The target is Suppressor of fused protein (SUFU) from Pseudomonadota.

Target sequence: MAKKPTGTIGINRVDIHLDGDAIHTFVKLDFPPEKDAIEMLIAQDFVTSMNAKVAPTGMLWFMSEPTQNTENDFDFTITLPNGNTAWLELIEIAPLELFGGFDHVPADFKPYDLAKIITAKIMKKAVHYSGKLGKELYLPTYITHWGFIPSTSLINLVCYFLIQENHPFDGVYLYAPFQPGAGEGNVLAPIDPKFLAGFNPEQFKDNRVYNMDPTKVTLIKGQPSE

Starting minibinder, 91 residues: MIFLVDLKFSLPTLEEGNEQVLNFDGRIITFSRVDDKLRIEVRNSSGEIDEIDLDFDEDISDWESTELSDGSELKVRKIKNVLYFIINEKE

The two are predicted to dock like this:
């Protein structure tokens, strides 16, 4: 039974009562300790979240809840809208080797550097699966710590770097599991290259993104200007 | 009902090219500087993005309202280096 460390991620909620009082709560997503259970949680929530994103249009990304595999190389089997089955493989984005663990994740990153790390991790997986596919393969990458929440600049940088690569994935995503069934899934590949027309990754080389610690958000109750 | 988020996140640290990111109420809110504007980008869980530009140096002492793509209302005030905002959910 393999255990896997996780970070802190969740959602700040504000509930407004009838008397006008507001109650602020940070609701942390509670990860199970076992690797397989964490992956099942992420896979279920990813599929639910991606389908909900397109549901108003009458479309689905995926037809079925993922089935966790026990005797093959791929983490999950899913069913596509056309009725075919496909593989789903998960990887976590957590370059903890640089920090010594989740307790030491900094609040800021350089999006250029992190995008290179993410791309390299995706491409390492791509090499592993070369020549082994009989089905479509989908790769949600995911985070478990608020310090890795992607900015739009990070997403665009990874999209740009992945377009330059040759990989076997039919879809690549970056998933932030903020609450059960309602995380944020960003598509990293495929992307229509025209959405990146004029994009110059070198302009971001020295830029920094500063994530705010969600456990330190403070509700200040006050009056608007009278 | 009125509430404010005191971000203290530091409009003074918004050098051009840098970003501040907040996860609030299921949305990813990004603050950046573009020329003389404070750009506020609101990305919801459905991936819809709303973009609001405010004068970086000018105070906004009265609440200014913007309707977001998901139908929610965003109200913003800016006094010196402190940004105040409220998100009112539809329904």
């Amino acid at each position: 039974m393999a255990k896997k460390p996780t970070g802190t991620i969740g959602i700040n909620r504000v509930d407004i009562h009838l008397d006008g009082d507001a109650i602020h709560t940070f609701v942390k997503l509670d990860f199970p300790p076992e690797k397989d259970a964490i992956e099942m949680l992420i896979a279920q929530d990813f599929v639910t979240s991606m389908n909900a994103k397109v549901a108003p249009t009458g479309m689905l990304w995926f037809m079925s809840e993922p089935t966790q595999n026990t005797e093959n190389d791929f983490d999950f089997t899913i069913t596509l809208p056309n009725g075919n089955t496909a593989w789903l493989e998960l990887i976590e984005i957590a370059p903890l080797e640089l920090f010594g663990g989740f307790d030491h994740v900094p609040a800021d990153f350089k999006p250029y550097d992190l995008a290179k790390i993410i791309t390299a991790k995706i491409m390492k997986k791509a090499v592993h699966y070369s020549g082994k596919l009989g089905k479509e393969l989908y790769l949600p990458t995911y985070i478990t710590h608020w310090g890795f929440i992607p900015s739009t600049s990070l997403i665009n940088l990874v999209c740009y770097f992945l377009i330059q690569e040759n990989h076997p994935f039919d879809g690549v995503y970056l998933y932030a599991p903020f609450q059960p069934g309602a995380g944020e899934g960003n598509v990293l590949a495929p992307i229509d290259p025209k959405f990146l027309a004029g994009f110059n990754p070198e302009q971001f080389k020295d830029n920094r993104v500063y994530n705010m610690d969600p456990t330190k958000v403070t509700l200040i109750k006050g009056q608007p200007s009278e | 009902m009125i509430f404010l988020v005191d971000l203290k996140f530091s409009l003074p640290t918004l050098e051009e090219g840098n970003e501040q990111v907040l996860n609030f109420d299921g949305r990813i809110i990004t603050f950046s500087r573009v020329d003389d504007k404070l750009r506020i980008e609101v990305r919801n869980s459905s991936g819809e993005i709303d973009e609001i530009d405010l004068d970086f140096d000018e105070d906004i002492s009265d609440w200014e309202s913007t309707e977001l793509s998901d139908g929610s209302e965003l109200k913003v005030r800016k006094i010196k280096n402190v940004l105040y905002f409220i998100i009112n959910e539809k329904e």

Every structure and binding outcome here is computed, and none has been measured.

## Candidate 1: E41S

E41S is predicted to be harmful, so the starting design remains the incumbent, the best so far. E41, on binder strand 4, hydrogen-bonds to target T152, and with serine there the binder cannot be placed reliably. The shorter side chain probably cannot reach its partner.

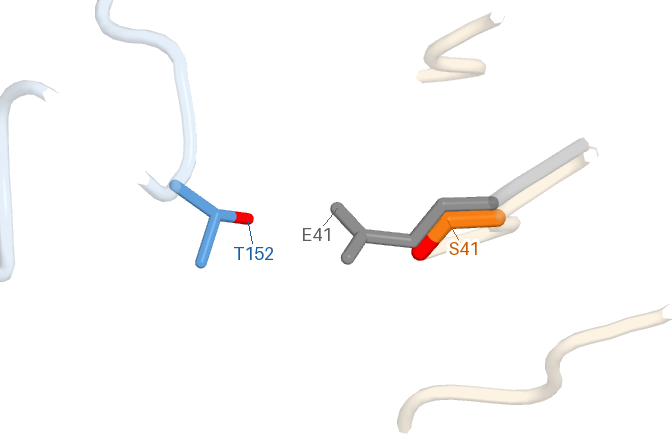
E41S beside target T152, with the old side chain gray, the new one orange and target residues blue. Only one of the repeated predictions is pictured each time, with dashes for its possible hydrogen bonds; the discussion ignores those that don't recur across predictions.

## Candidate 2: V5F+E19D+I28L

V5F+E19D+I28L ranks lower and is dropped. In the incumbent, loop residue V5 grazes target V217 and T218, and I28 on strand 3 rests against target I149 and F178. E19, on strand 2, pairs its backbone with target R208 and Y210 and hydrogen-bonds to S153. The mutant has no dependable docked structure. Aspartate may be too short for the S153 bond, but any of the mutations could be responsible.

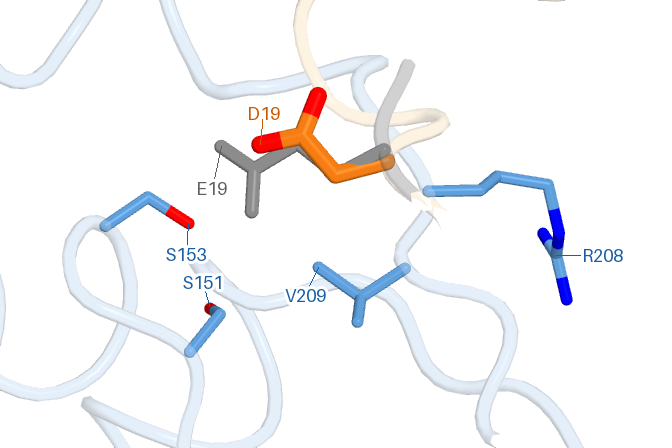
E19D, overlaid on the earlier design's pose, with target S151, S153, R208 and V209.

## Candidate 3: N23V

With N23V, predicted binding is essentially unchanged, and the incumbent stays. N23, on strand 2, hydrogen-bonds to the backbone of target G10 and touches F178. Valine gives up that bond but contacts both I149 and F178, while binder R43 loses its bond to target P150. Added nonpolar contact may offset the polar losses.

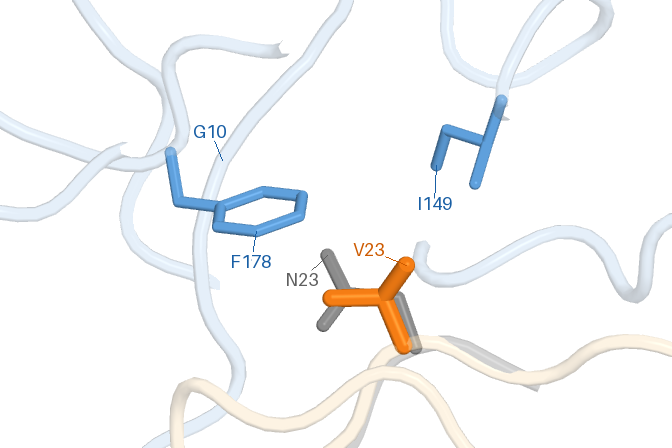
N23V with target G10, I149 and F178.

## Candidate 4: W63E

Computed binding goes up with W63E, which becomes the incumbent. The tryptophan on strand 6 lies against target P224, whereas glutamate has no lasting contact. Elsewhere, binder F3 gains target A22 and K221, and binder D6 pairs its backbone with target T218. Removing the bulky ring may let the target's C-terminal tail settle along the binder's first residues.

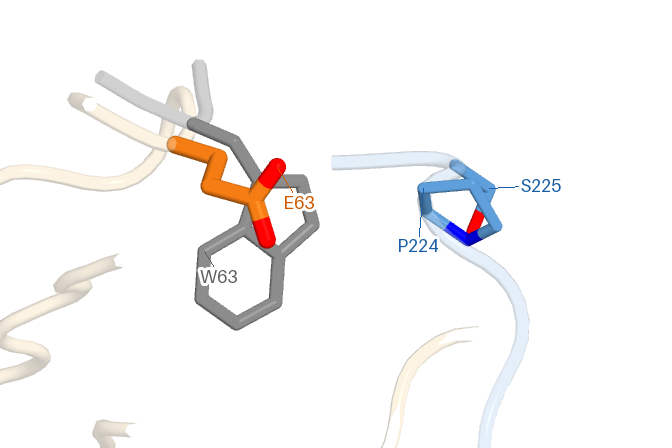
W63E with target P224 and S225.

## Candidate 5: L7M+F24H+I49V

L7M+F24H+I49V reduces predicted binding and is discarded. On strand 1, position 7 shifts from target M212 to V217. On strand 2, histidine loses the contacts F24 makes with target N12 and V217, and on strand 5, valine loses a faint touch on target T152. The more polar ring at 24 is a plausible cause, though it is not tested alone.

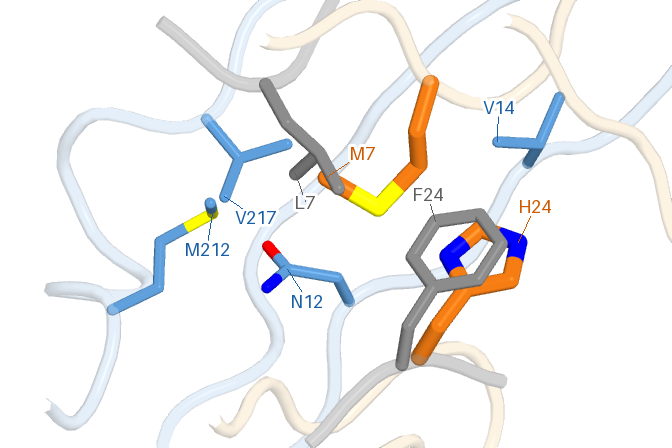
F24H and L7M with target N12, V14, M212 and V217.

## Candidate 6: Q20D

Q20D ranks lower, leaving the incumbent in place. This strand 2 position keeps its contact with target Y210 and adds M212. The binder's N-terminus also rearranges, with F3 trading target A22 and L219 for V14. A negative charge may sit poorly beside tyrosine and methionine, but the contacts give no clear explanation.

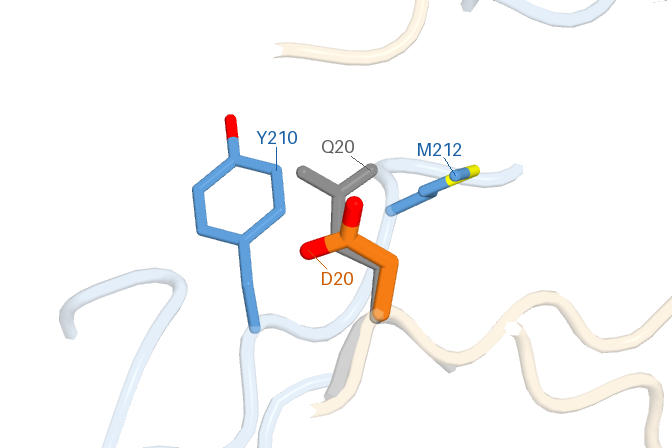
Q20D with target Y210 and M212.

## Candidate 7: D6Y

D6Y is predicted to be helpful and is carried forward. Locally this is surprising: D6, on strand 1, pairs with the backbone of target T218 and leans on I220, while tyrosine only brushes them. The benefit may arise elsewhere, since binder N23 and R77 gain hydrogen bonds to target N12 and Q223 respectively, and binder Y84 meets target P224.

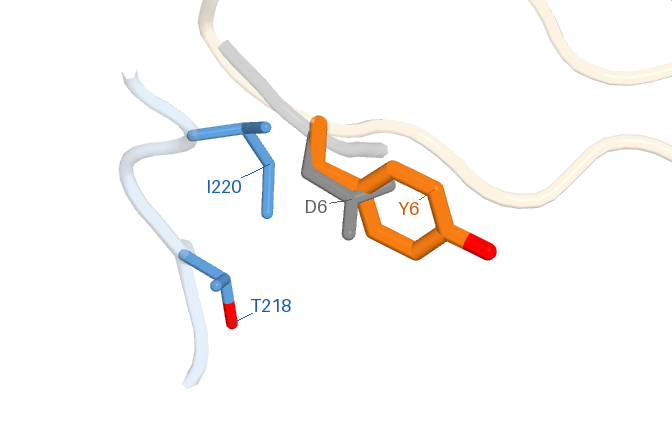
D6Y with target T218 and I220.

## Candidate 8: E19M+N23Y+R77E

Computed binding goes down sharply with E19M+N23Y+R77E, and the set is rejected. No reliable complex emerges, so only the old contacts offer clues. Methionine cannot replace E19's hydrogen bonds to target S151 and S153. Tyrosine at 23 may crowd target G10 and F178, and R77E reverses the charge of a strand 7 residue bonded to target Q223. Their effects cannot be separated.

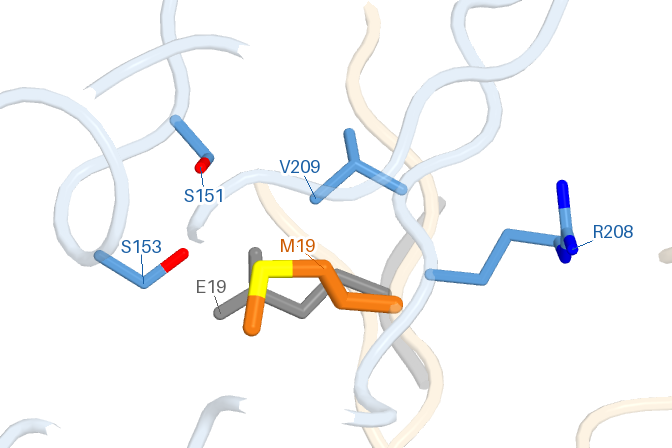
E19M with target S151, S153, R208 and V209.

## Candidate 9: L7V+N18D+S45L

L7V+N18D+S45L ranks higher and takes over as incumbent. Binder L7 has no persistent partner by now, but valine meets target V217. D18, on strand 2, keeps the bond to the backbone of target R208 and exchanges contact with Y210 for a hydrogen bond to N207. In a binder loop, S45 only skims target K53, whereas leucine lies against F178, G183 and E184. Covering the F178 ring suits leucine, although each mutation gains a contact and any could contribute.

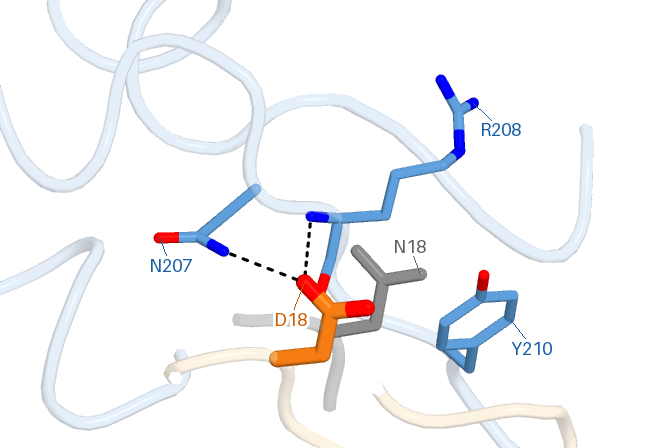
N18D with target N207, R208 and Y210.

## Candidate 10: V21Y

V21Y is predicted to be very harmful and is not kept. Valine, on strand 2, sits against target S151 and pairs its backbone with Y210 and M212. Tyrosine preserves these interactions, reaches target I149, P150 and N211, and bonds to the T152 backbone. However, binder E19 loses its bond to the target S153 backbone and its contact with V209, and binder E41 loses its bond to T152. The large ring appears to make its contacts by displacing its neighbours.

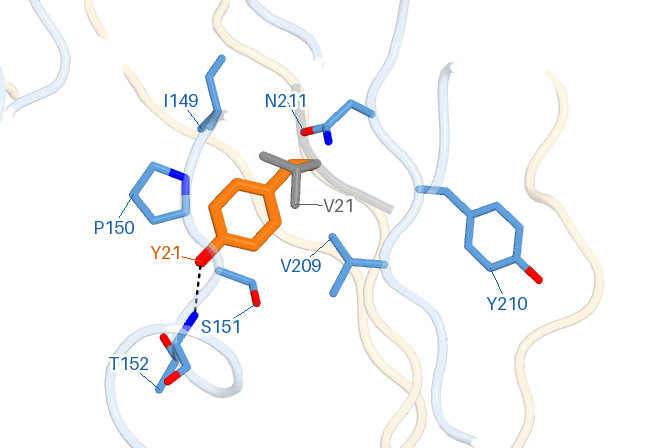
V21Y with target I149, P150, S151, T152, V209, Y210 and N211.

## Candidate 11: F24D

Predicted binding is reduced by F24D, so phenylalanine stays. Its ring rests on target N12 and V14, while aspartate scarcely reaches N12. Binder P12 and L14 also lose target Y210. This single mutation suggests that position 24 needs nonpolar bulk, consistent with the candidate containing F24H.

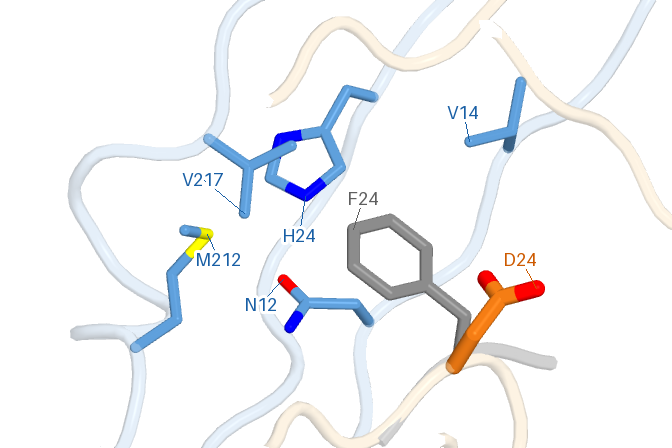
Binder mutation F24D with target N12, V14, H24, M212 and V217.

## Candidate 12: I28V+S46L+I60V

I28V+S46L+I60V improves predicted binding, and all three mutations are kept. Binder V28 touches target I149 and F178, where the incumbent's isoleucine touches only F178. In the binder's loops, L46 makes only glancing contact with target A52, K53 and P56, and position 60 has no stable partner before or after. Farther away, binder F3 gains target Q223 and P224, and binder V5 gains L219. A better-seated tail may explain the result, but no one mutation can be credited.

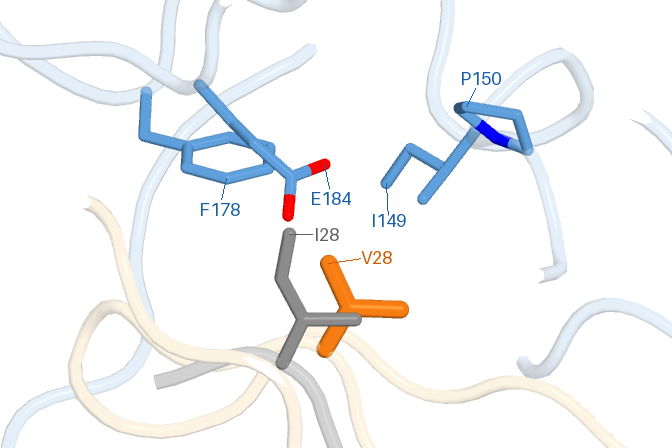
I28V with target I149, P150, F178 and E184.

## Candidate 13: F3P+L4E+Q20I

F3P+L4E+Q20I is predicted to be harmless but brings no clear gain, so the incumbent stands. In the N-terminal loop, proline replaces F3's contacts at target Q223 and P224 with one at target G20. Binder E4 retains L4's backbone pairing with target G222, an interaction many side chains allow. Binder I20 leaves target Y210, giving up a hydrogen bond, for nonpolar M212. These exchanges seem to balance.

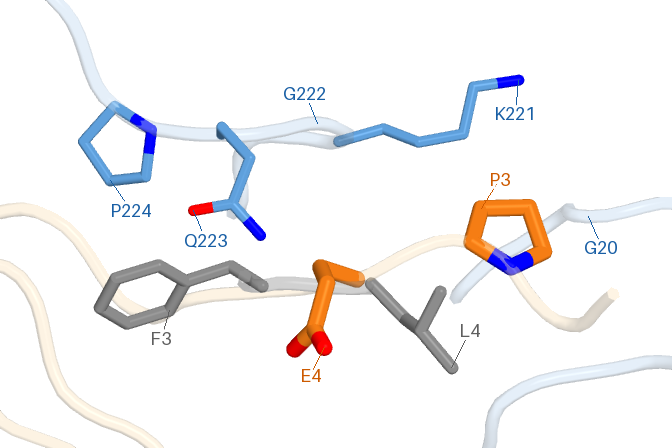
L4E and F3P with target G20, K221, G222, Q223 and P224.

## Candidate 14: Y6R+F24V+R77K

Y6R+F24V+R77K ranks lower and is set aside. In the incumbent, Y6 now pairs its backbone with target I220 and lies along G222, Q223 and P224; arginine merely rests against I220. Binder V24 loses target N12 and V14, and K77 loses arginine's bond to the target P224 backbone. Every mutation removes contacts, so the cost may be shared.

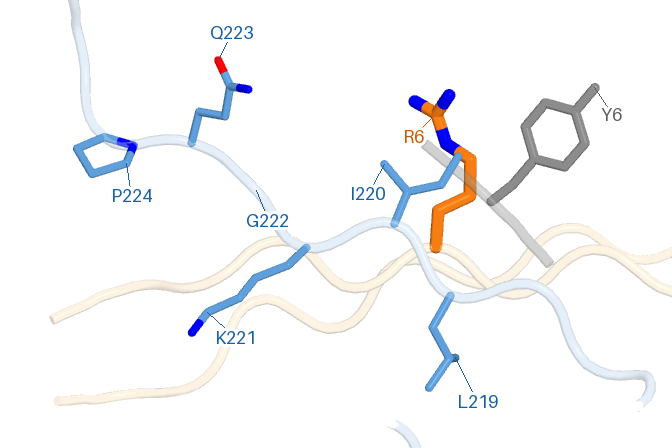
Y6R with target residues L219 through P224.

## Candidate 15: E16D

E16D leaves predicted binding about the same and is not adopted. Loop residue E16 only grazes target N207. Aspartate forms a backbone hydrogen bond to it as binder G17 loses one, so the bond apparently just moves along the chain.

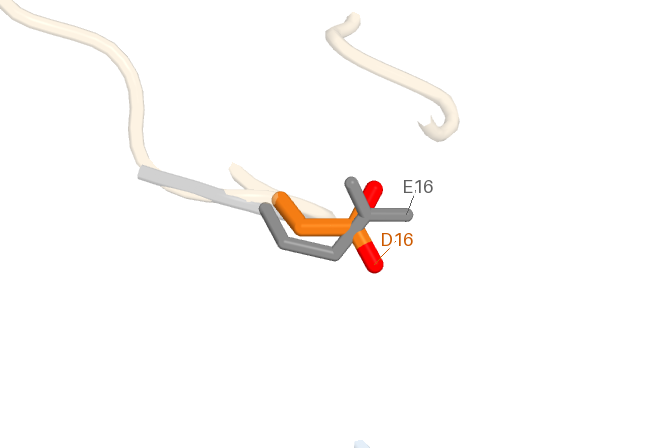
E16D, with no target residue near enough to be drawn.

## What the target wants

The best design overall is candidate 12, which ranks far higher than the start and has a confidently predicted interface. It carries D6Y+L7V+N18D+I28V+S45L+S46L+I60V+W63E.

Final sequence: MIFLVYVKFSLPTLEEGDEQVLNFDGRVITFSRVDDKLRIEVRNLLGEIDEIDLDFDEDVSDEESTELSDGSELKVRKIKNVLYFIINEKE

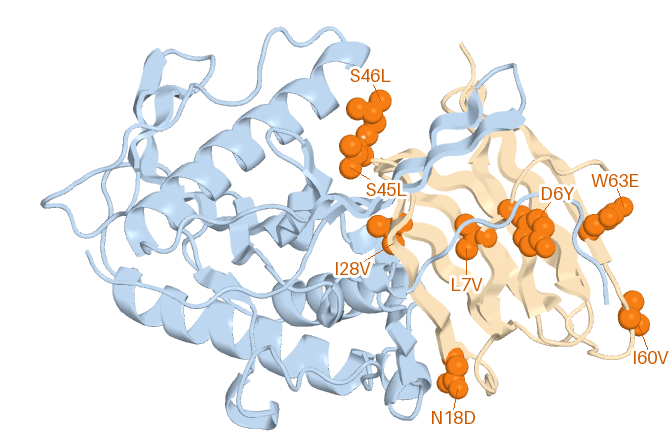
The final complex, with the target pale blue, the binder pale orange and side chains that differ from the start as orange spheres.

The predictions favor a binder that pairs backbones with SUFU in two places: binder E19 and V21 with the target strand from R208 to M212, and binder L4 and Y6 with the target tail at G222 and I220. Single mutations support a compact valine at binder position 21, a large nonpolar ring at 24 against target N12 and V14, and a glutamate at 41 that reaches target T152. They also favor tyrosine over aspartate at 6 and glutamate over tryptophan at 63.

With less certainty, grouped mutations favor retaining binder E19 for target S151 and S153, and binder R77 for the tail. They also support nonpolar side chains at 28 and 45 around target F178, valine at 7 beside target V217, and aspartate at 18.

Binder positions 3, 4, 16, 20 and 23 tolerate some change. The predictions argue against aspartate at 20, a bulky ring at 21, small or polar residues at 24, and shortening 41 to serine.